Scientist: The target is a bacterial carrier domain-containing protein: MDLEKKMELLSELLELEISDFSPETNLDDLEEWDSLAAISYVVMMDEEFGIVANPDDIKKFKTIQDILDTMN

The starting binder is an antibody Fv: VH: EVQLVESGAEVKKPGSSVKVSCKASGDSFRFAAISWVRQAPGQGLEWMGGILLFFDDINYAQKFQGRVTITADESTSTAYMELSSLRSEDTAVYYCAREEFEADPYYKVSLVAAVWGQGTTVTVSS VL: QSALTQPASVSGSLGQSVTISCTGSSSDVGGYRGFSWYQQHPGKAPNLMIYDTTRPSGVSNRFSGSKSGNTASLTISGLQAEDEADYYCSSFLRNLIQVFGGGTKLTVL

Folding the sequences together gives this model.
């Protein structure tokens, strides 16, 4: 999956426009990244990539890039 | 089918604590979100706090911050709510509710309290 | 903390329709992480009636939900005696925080 599609998925999941964030964006600066957004990520990873995400790994995410790096 | 069974009624003195249990059956407790809601006689529903077990994420209503403690035991599929420094105005029915997650085609997750416990009556009197 | 405002009481005659309103901020009524209506009979736990504008399986089609601006509405058509109960709106906000409206007592005349 290319970067443009990954960013589109995250844009929809976070309810943010593509122009409102970047791979370098710090998750602590996004109020949209809350526990329910993290559950949305778990659902997305299962449906799109067939991956069962680990809550301990998710808690370590600091930037959008950290999320993108898992989307394979 | 998910069911929630709460512990029995309690009569407490002012200044003491109460711990109400909420045992879930039917599905995986690890992905549960459990809310605690109370209702004083003749009054409305008041959210106290909740726990999302997947992340051990606990949130409390500001009114109860410092007096309420929410915990869970995954091995017994049981959530707990403990309220300390009880006063007569804490006399109420205490409900637990299991939140259902609904995801849309864009993976946005929303919550709805579809399953409720039967309620635990706590009476605080001297 | 956000507040949801409901009328204290509404009434309607058997067979008529009533609407119960719930007014709040755009984030509260928009139901950032979910918006719901509950029915509660005396001595019973609340029962889910409407989730956003969707009716759960097993809930009578006489119940419907709608939203316009900062106001959500629960409409009950063909009023029956069993509809006499307390009704609450509720919204989930960010980080699992939930708010309830003050409740509306429906009297069926």
């Amino acid at each position: 999956m290319d970067l443009e599609k990954k960013m589109e998925l995250l844009s929809e999941l976070l309810e943010l426009e593509i122009s409102d964030f970047s791979p370098e964006t710090n998750l602590d600066d996004l109020e949209e990244w809350d526990s329910l957004a993290a559950i949305s990520y778990v659902v997305m990873m299962d449906e799109e990539f067939g991956i069962v995400a680990n809550p301990d790994d998710i808690k370590k995410f600091k930037t959008i890039q950290d999320i993108l790096d898992t989307m394979n | 089918e998910v069911q929630l069974v709460e512990s029995g009624a309690e009569v407490k003195k002012p200044g003491s604590s109460v711990k109400v249990s909420c045992k879930a059956s039917g599905d995986s407790f690890r992905f549960a979100a459990i809310s605690w809601v109370r209702q004083a006689p003749g009054q409305g529903l008041e959210w106290m706090g909740g726990i999302l077990l997947f992340f051990d994420d606990i949130n409390y209503a500001q009114k109860f911050q410092g007096r309420v403690t929410i915990t869970a035991d995954e091995s017994t599929s049981t959530a707990y709510m403990e309220l300390s420094s009880l006063r007569s105005e804490d006399t109420a029915v205490y409900y637990c509710a299991r939140e259902e997650f609904e995801a849309d085609p864009y993976y946005k997750v929303s919550l709805v309290a579809a399953v409720w416990g039967q309620g635990t009556t706590v009476t605080v009197s001297s | 903390q956000s507040a949801l405002t409901q009328p204290a009481s509404v009434s309607g005659s058997l067979g008529q329709s009533v609407t119960i309103s719930c007014t709040g901020s755009s984030s509260d009524v928009g139901g950032y992480r979910g918006f719901s209506w509950y029915q509660q009979h005396p001595g019973k736990a609340p029962n889910l009636m409407i989730y956003d504008t969707t009716r759960p399986s097993g809930v009578s089609n006489r119940f419907s939900g709608s939203k316009s601006g900062n106001t959500a509405s629960l409409t009950i058509s063909g009023l029956q005696a069993e509809d006499e109960a307390d009704y609450y709106c509720s919204s989930f906000l960010r980080n699992l925080i939930q708010v309830f409206g003050g409740g509306t007592k429906l009297t069926v005349l």

Where do they meet?

Colleague: Structures and binding changes here are computed predictions, not laboratory measurements. Numbering runs sequentially along each chain. The heavy-chain loops cover a helical, hydrophobic patch around the target's Leu36, Ile39 and Val43. Acidic target residues border it, with Glu12, Glu15 and Glu48 facing heavy-chain CDR3 and Asp34 facing the light chain.

Scientist: Take heavy-chain Y107I + light-chain N95R. The tyrosine lies against target Val43, Met44, Glu47 and Glu48, hydrogen-bonding to Ser40 and Glu48, while the asparagine's backbone bonds to target Asp34. Does this variant retain, exceed or fall short of the starting binding?

Colleague: It is predicted to fall short. Isoleucine only grazes target Glu12, while arginine keeps the backbone bond. Losing the tyrosine's contacts is a likely cause, though the mutations aren't separated.

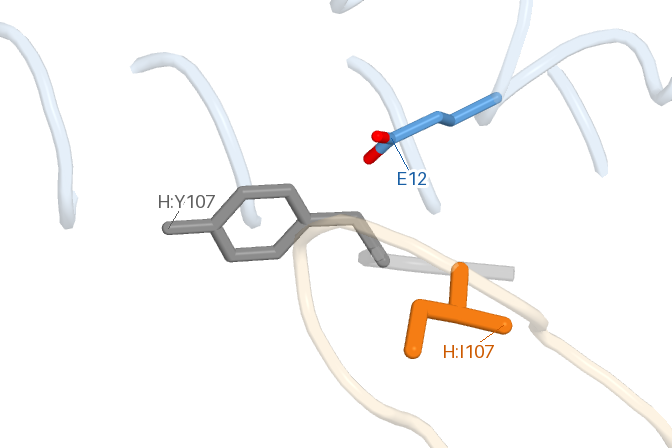
Heavy-chain Y107I near target Glu12, with the old binder overlaid on the new pose, the old side chain gray, the new orange and the target blue. Only one of the repeated predictions is pictured each time, with dashes for its possible hydrogen bonds; the description keeps to bonds found in a majority of the models.

Scientist: Is binding lost with light-chain N95Y, at that same contact with target Asp34?

Colleague: No, predicted binding is preserved. Tyrosine still rests against Asp34, but hydrogen-bonds to target Glu31's backbone instead, apparently an even trade. A tie leaves the starting design as the incumbent.

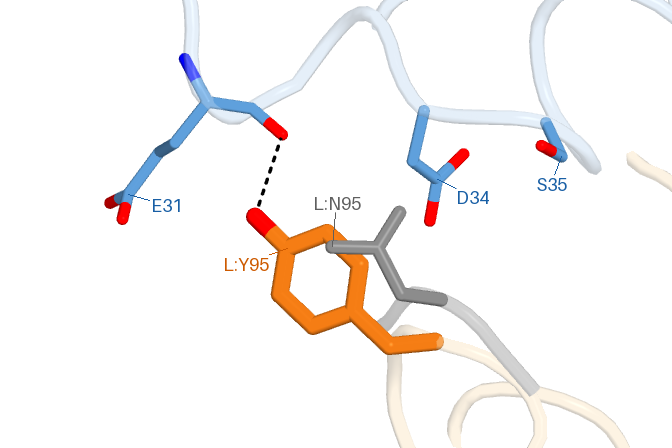
Light-chain N95Y with target Glu31, Asp34 and Ser35.

Scientist: Heavy-chain Phe54 touches target Ile39, Val42 and Pro55. True or false: F54L would cost some binding.

Colleague: False; modelled binding is retained. Leucine keeps only Pro55, and some contacts elsewhere disappear, but heavy-chain Phe31 takes up Ile39 and Val42, which may compensate.

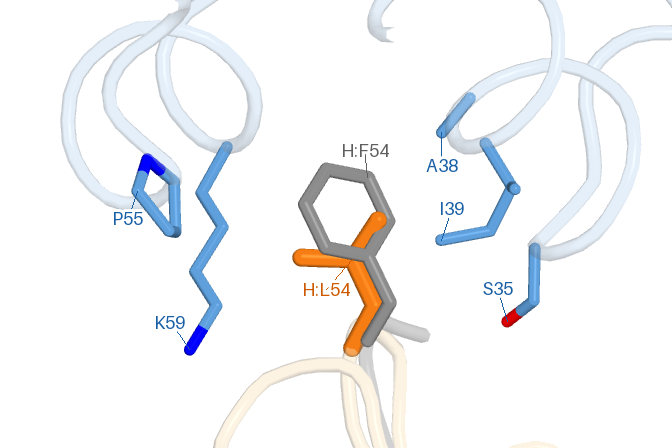
Heavy-chain F54L, old binder overlaid on the new pose, with target Ile39, Pro55 and Lys59.

Scientist: Heavy-chain Val109 sits against target Ile39 and Ser40, its backbone bonding to the serine. Would you expect V109N to help engagement?

Colleague: No, predicted engagement seems unaffected. Asparagine hydrogen-bonds to target Ser40 and the Leu36 backbone. The pose shifts, and heavy-chain Tyr107 loses part of its hold while other heavy-chain residues gain hydrophobic contacts, perhaps balancing out.

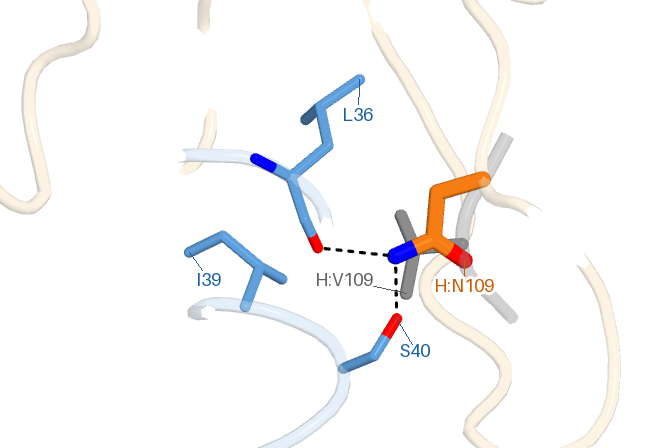
Heavy-chain V109N with target Leu36, Ile39 and Ser40.

Scientist: Does heavy-chain Y106K + light-chain N95R make the binder stickier? The old residues touch target Glu12 and Asp34, respectively.

Colleague: No, it is predicted to be less sticky. Lysine touches Glu12 without forming a salt bridge, arginine scarcely reaches Asp34, and heavy-chain Leu52 leaves target Ile39. Both variants containing N95R do worse, which makes it suspect, but it never appears alone.

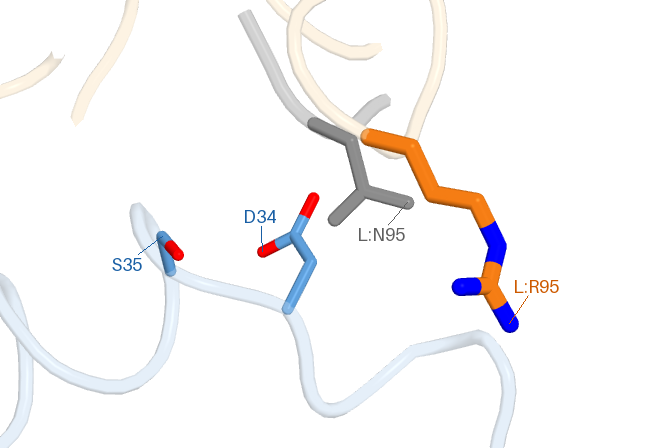
Light-chain N95R with target Asp34 and Ser35.

Scientist: Heavy-chain D57P + Y106I replaces an aspartate hydrogen-bonded to target Ser35 and the tyrosine on target Glu12. True or false: it no longer binds as well as the incumbent.

Colleague: True, it is expected to bind less well, although its pose is too uncertain to describe contacts. Proline lacks aspartate's hydrogen-bonding side chain and restricts the backbone, so it may disturb that loop. The isoleucine could also contribute.

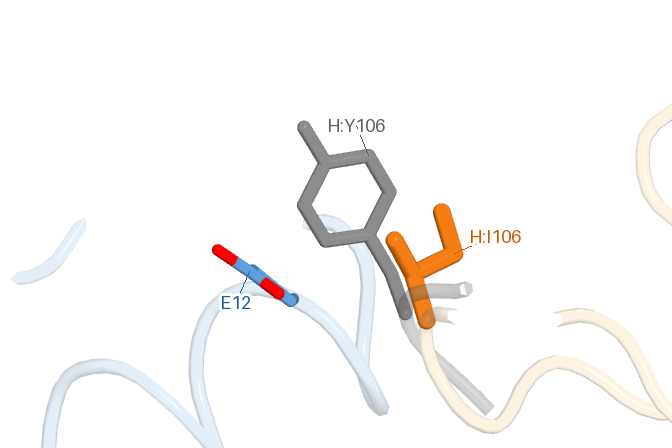
Heavy-chain Y106I with target Glu12.

Scientist: Heavy-chain Ala103 just brushes target Val43. Does A103V retain, exceed or fall short of the incumbent's binding?

Colleague: It exceeds it in the prediction and becomes the incumbent. Valine offers more hydrophobic surface, but it too only brushes Val43, so the contacts don't explain the gain.

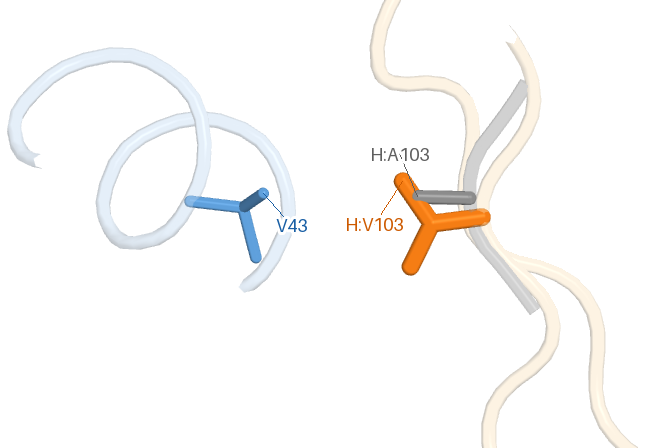
Heavy-chain A103V with target Val43.

Scientist: Light-chain Gly31 has no consistent contact with the target. Is binding lost with G31R?

Colleague: Yes, computed binding declines. Arginine finds no stable partner either. Although some contacts form elsewhere, heavy-chain Lys108 loses its salt bridge to target Glu15, and heavy-chain Phe55 its backbone bond to target Lys59. Replacing a flexible glycine may disturb the interface indirectly.

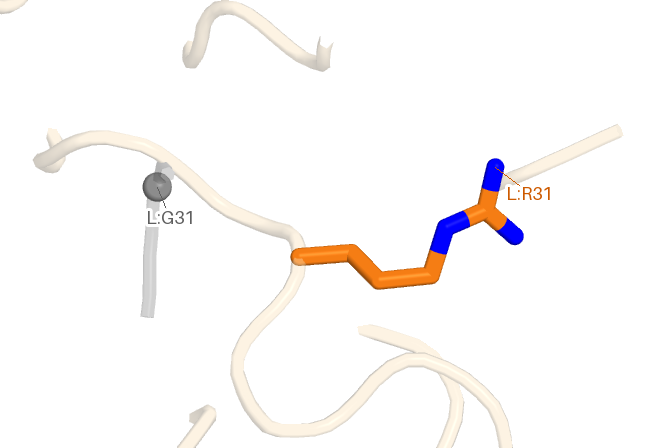
Light-chain G31R, old binder overlaid on the new pose, with no target residue near enough to draw.

Scientist: Light-chain Leu96 leans on target Leu36. True or false: L96I would cost some binding.

Colleague: False; predicted binding holds. Isoleucine keeps that contact, and light-chain Asn95 gains a bond to target Ser35's backbone. Either hydrophobic shape seems adequate, and the incumbent stays.

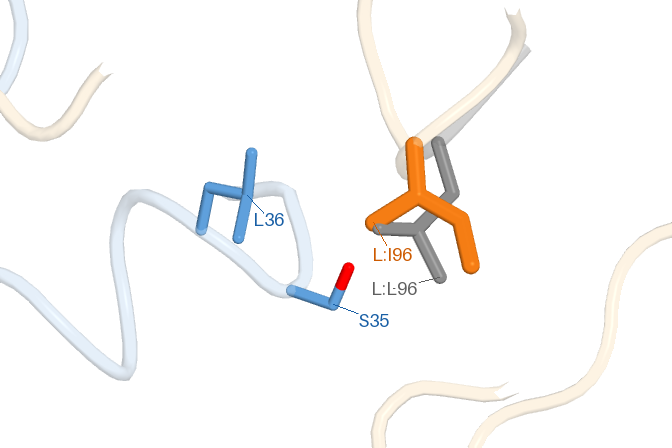
Light-chain L96I with target Ser35 and Leu36.

Scientist: Would you expect heavy-chain V103Y + Y106W to help? The valine skims target Val43, and the tyrosine rests on target Glu12.

Colleague: No, modelled engagement seems unchanged. The new tyrosine packs against Val43 and hydrogen-bonds to target Glu47, while tryptophan keeps Glu12. The light chain loses a contact with target Glu31 and its backbone bond to target Asp34, possibly cancelling those gains.

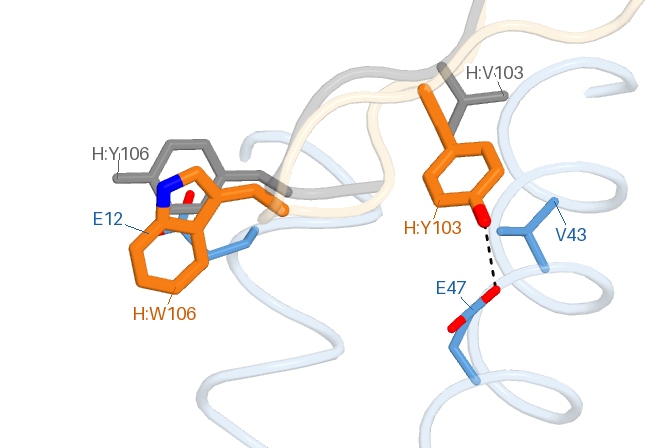
Heavy-chain V103Y + Y106W with target Glu12, Val43 and Glu47.

Scientist: Does heavy-chain Y106N, again replacing the ring on target Glu12, make the binder stickier?

Colleague: No, it is predicted to be about equally sticky. Asparagine still touches Glu12, suggesting that this contact doesn't require an aromatic ring.

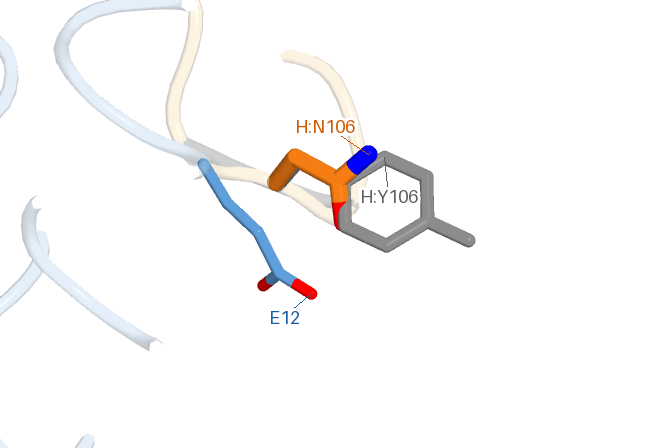
Heavy-chain Y106N with target Glu12.

Scientist: Consider heavy-chain L52I + light-chain R94K. The leucine contacts target Ser35 and Ile39, the arginine target Glu31 and Glu32. True or false: this no longer binds as well as the incumbent.

Colleague: False; it is expected to bind about as well. Isoleucine trades Ile39 for target Leu36, and lysine hardly reaches the glutamates. Heavy-chain Phe101 and Val103 settle onto target Ile39 and Val43, perhaps making up the difference. Neither mutation is kept.

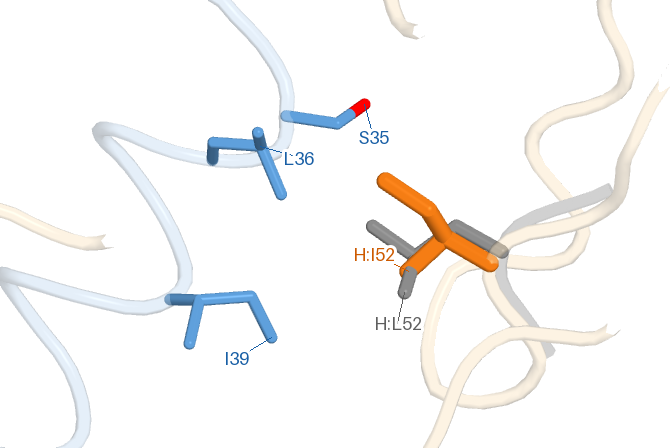
Heavy-chain L52I with target Ser35, Leu36 and Ile39.

Scientist: Heavy-chain Arg30 makes no lasting target contact. Does R30M match, beat or trail the incumbent?

Colleague: It roughly matches it in predicted binding. Methionine doesn't engage the target either, probably why removing the charge matters little.

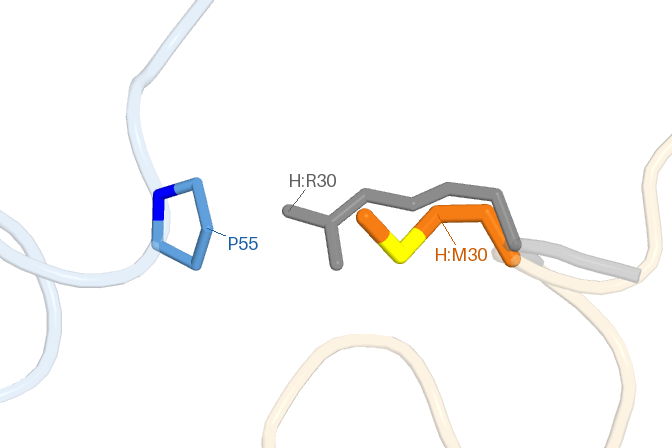
Heavy-chain R30M with target Pro55.

Scientist: Heavy-chain Lys108 forms a salt bridge with target Glu15. Is binding lost with K108R?

Colleague: No, predicted binding is gained, and K108R joins A103V in the incumbent. Arginine keeps the salt bridge and also lies against target Leu13. Its longer side chain and flat guanidinium group plausibly add packing while still pairing with the acid.

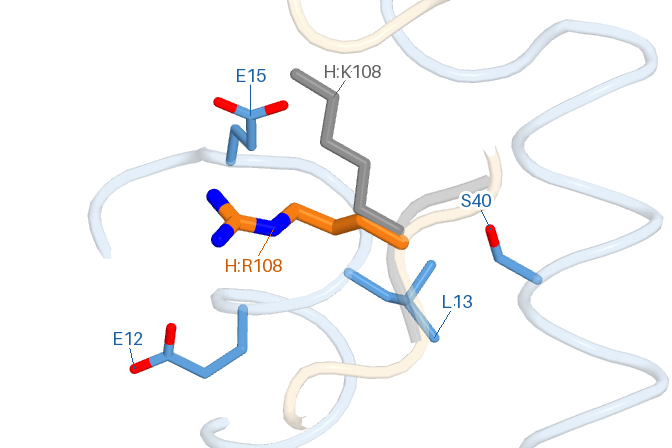
Heavy-chain K108R with target Glu12, Leu13, Glu15 and Ser40.

Scientist: Heavy-chain Phe101 lightly touches target Leu36. True or false: F101V would cost some binding.

Colleague: True, modelled binding drops. Valine actually packs against Leu36, but heavy-chain Arg108 loses target Leu13 and the Glu15 salt bridge, and heavy-chain Tyr106 leaves target Glu12. The phenyl ring may support the loop shape that positions them.

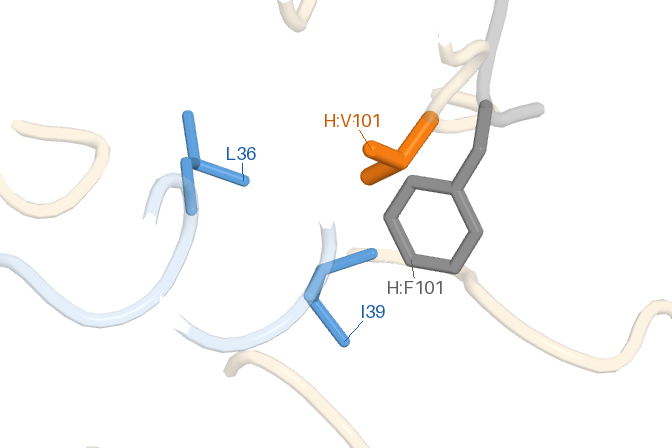
Heavy-chain F101V with target Leu36 and Ile39.

Scientist: Would you expect heavy-chain Y107V + R108H to help? The tyrosine spans the target helix from Ser40 to Glu48, and the arginine holds target Leu13 and Glu15.

Colleague: No, it is predicted to hinder engagement severely. Valine reaches only target Ser40 and Met44, without the tyrosine's hydrogen bonds. Histidine, shorter than arginine and usually neutral, keeps just a hydrogen bond to Glu15. Two neighbouring anchors probably weaken together, though their shares are unknown.

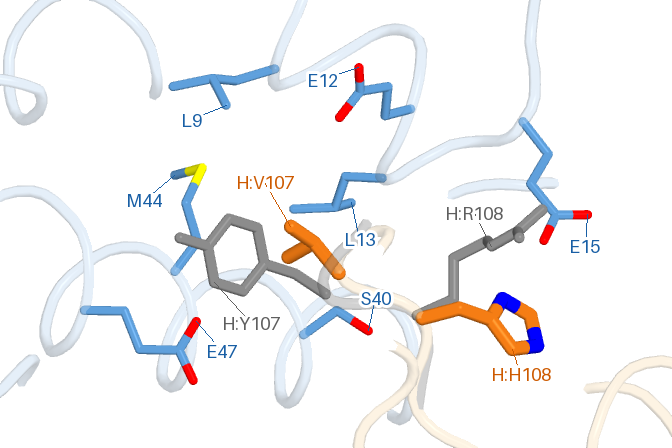
Heavy-chain Y107V + R108H with target Leu13, Glu15, Ser40, Met44 and Glu47.

Scientist: Does heavy-chain R30Y + light-chain R33H make the binder stickier? The first arginine now grazes target Pro55, while the second salt-bridges to target Asp34 and touches Leu36.

Colleague: Yes, it is predicted to be stickier, and both mutations are kept. Tyrosine still only grazes Pro55. Histidine hydrogen-bonds to Asp34 and fits against both it and Leu36, while heavy-chain Phe101 gains target Ile39. A compact polar ring may suit that spot, but neither mutation can be credited alone.

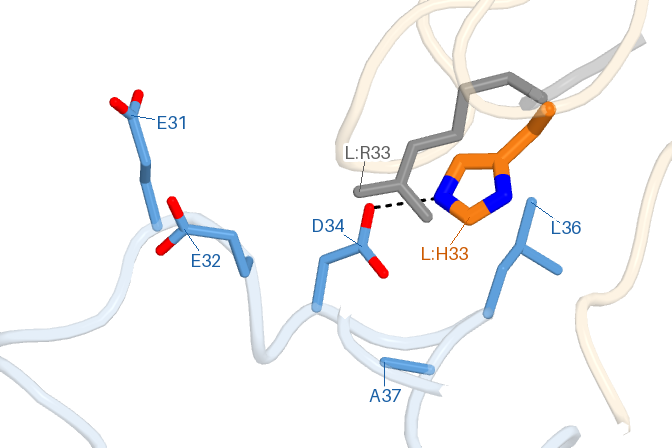
Light-chain R33H with target Asp34, Leu36 and Ala37.

Scientist: Which design is best overall?

Colleague: The one carrying heavy-chain R30Y + A103V + K108R and light-chain R33H. Its predicted binding is far better than the starting design's, and its interface is confidently modelled. Its sequence is: VH: EVQLVESGAEVKKPGSSVKVSCKASGDSFYFAAISWVRQAPGQGLEWMGGILLFFDDINYAQKFQGRVTITADESTSTAYMELSSLRSEDTAVYYCAREEFEVDPYYRVSLVAAVWGQGTTVTVSS VL: QSALTQPASVSGSLGQSVTISCTGSSSDVGGYHGFSWYQQHPGKAPNLMIYDTTRPSGVSNRFSGSKSGNTASLTISGLQAEDEADYYCSSFLRNLIQVFGGGTKLTVL

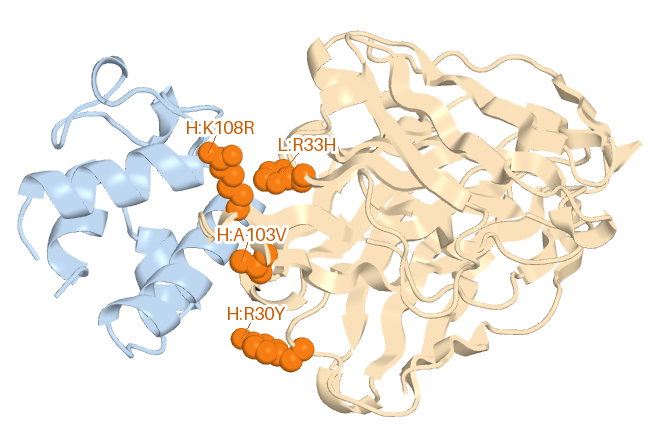
The final complex, with the target pale blue, the binder pale orange and side chains that differ from the start as orange spheres.

Scientist: So what does this target want from a binder?

Colleague: The predictions favor hydrophobic cover in the middle. Heavy-chain Phe31, Leu52, Phe54, Phe55, Phe101 and Val109 surround target Ile39, while heavy-chain Val103 and Leu111 meet target Val43 and Leu36.

At the acidic border, they favor side chains that combine packing with polar bonds. Heavy-chain 107 suits a tyrosine, long enough to lie along the helix and bond to target Glu48. Heavy-chain 108 suits arginine, which in the final model salt-bridges to target Glu12 and touches Leu13 and Glu15. Light-chain His33 and Asn95 hydrogen-bond to target Asp34, and heavy-chain Asp57 to target Ser35.

Heavy-chain 54, 106 and 109 and light-chain 96 tolerate some change. The predictions argue against shrinking heavy-chain Phe101 and, from paired mutations only, against small branched residues at heavy-chain 107, histidine at 108 or proline at 57. Nor do they favor adding positive charge simply because the target is acidic: variants with arginine at light-chain 31 or 95 fare worse, and in none does that arginine form a salt bridge to the target.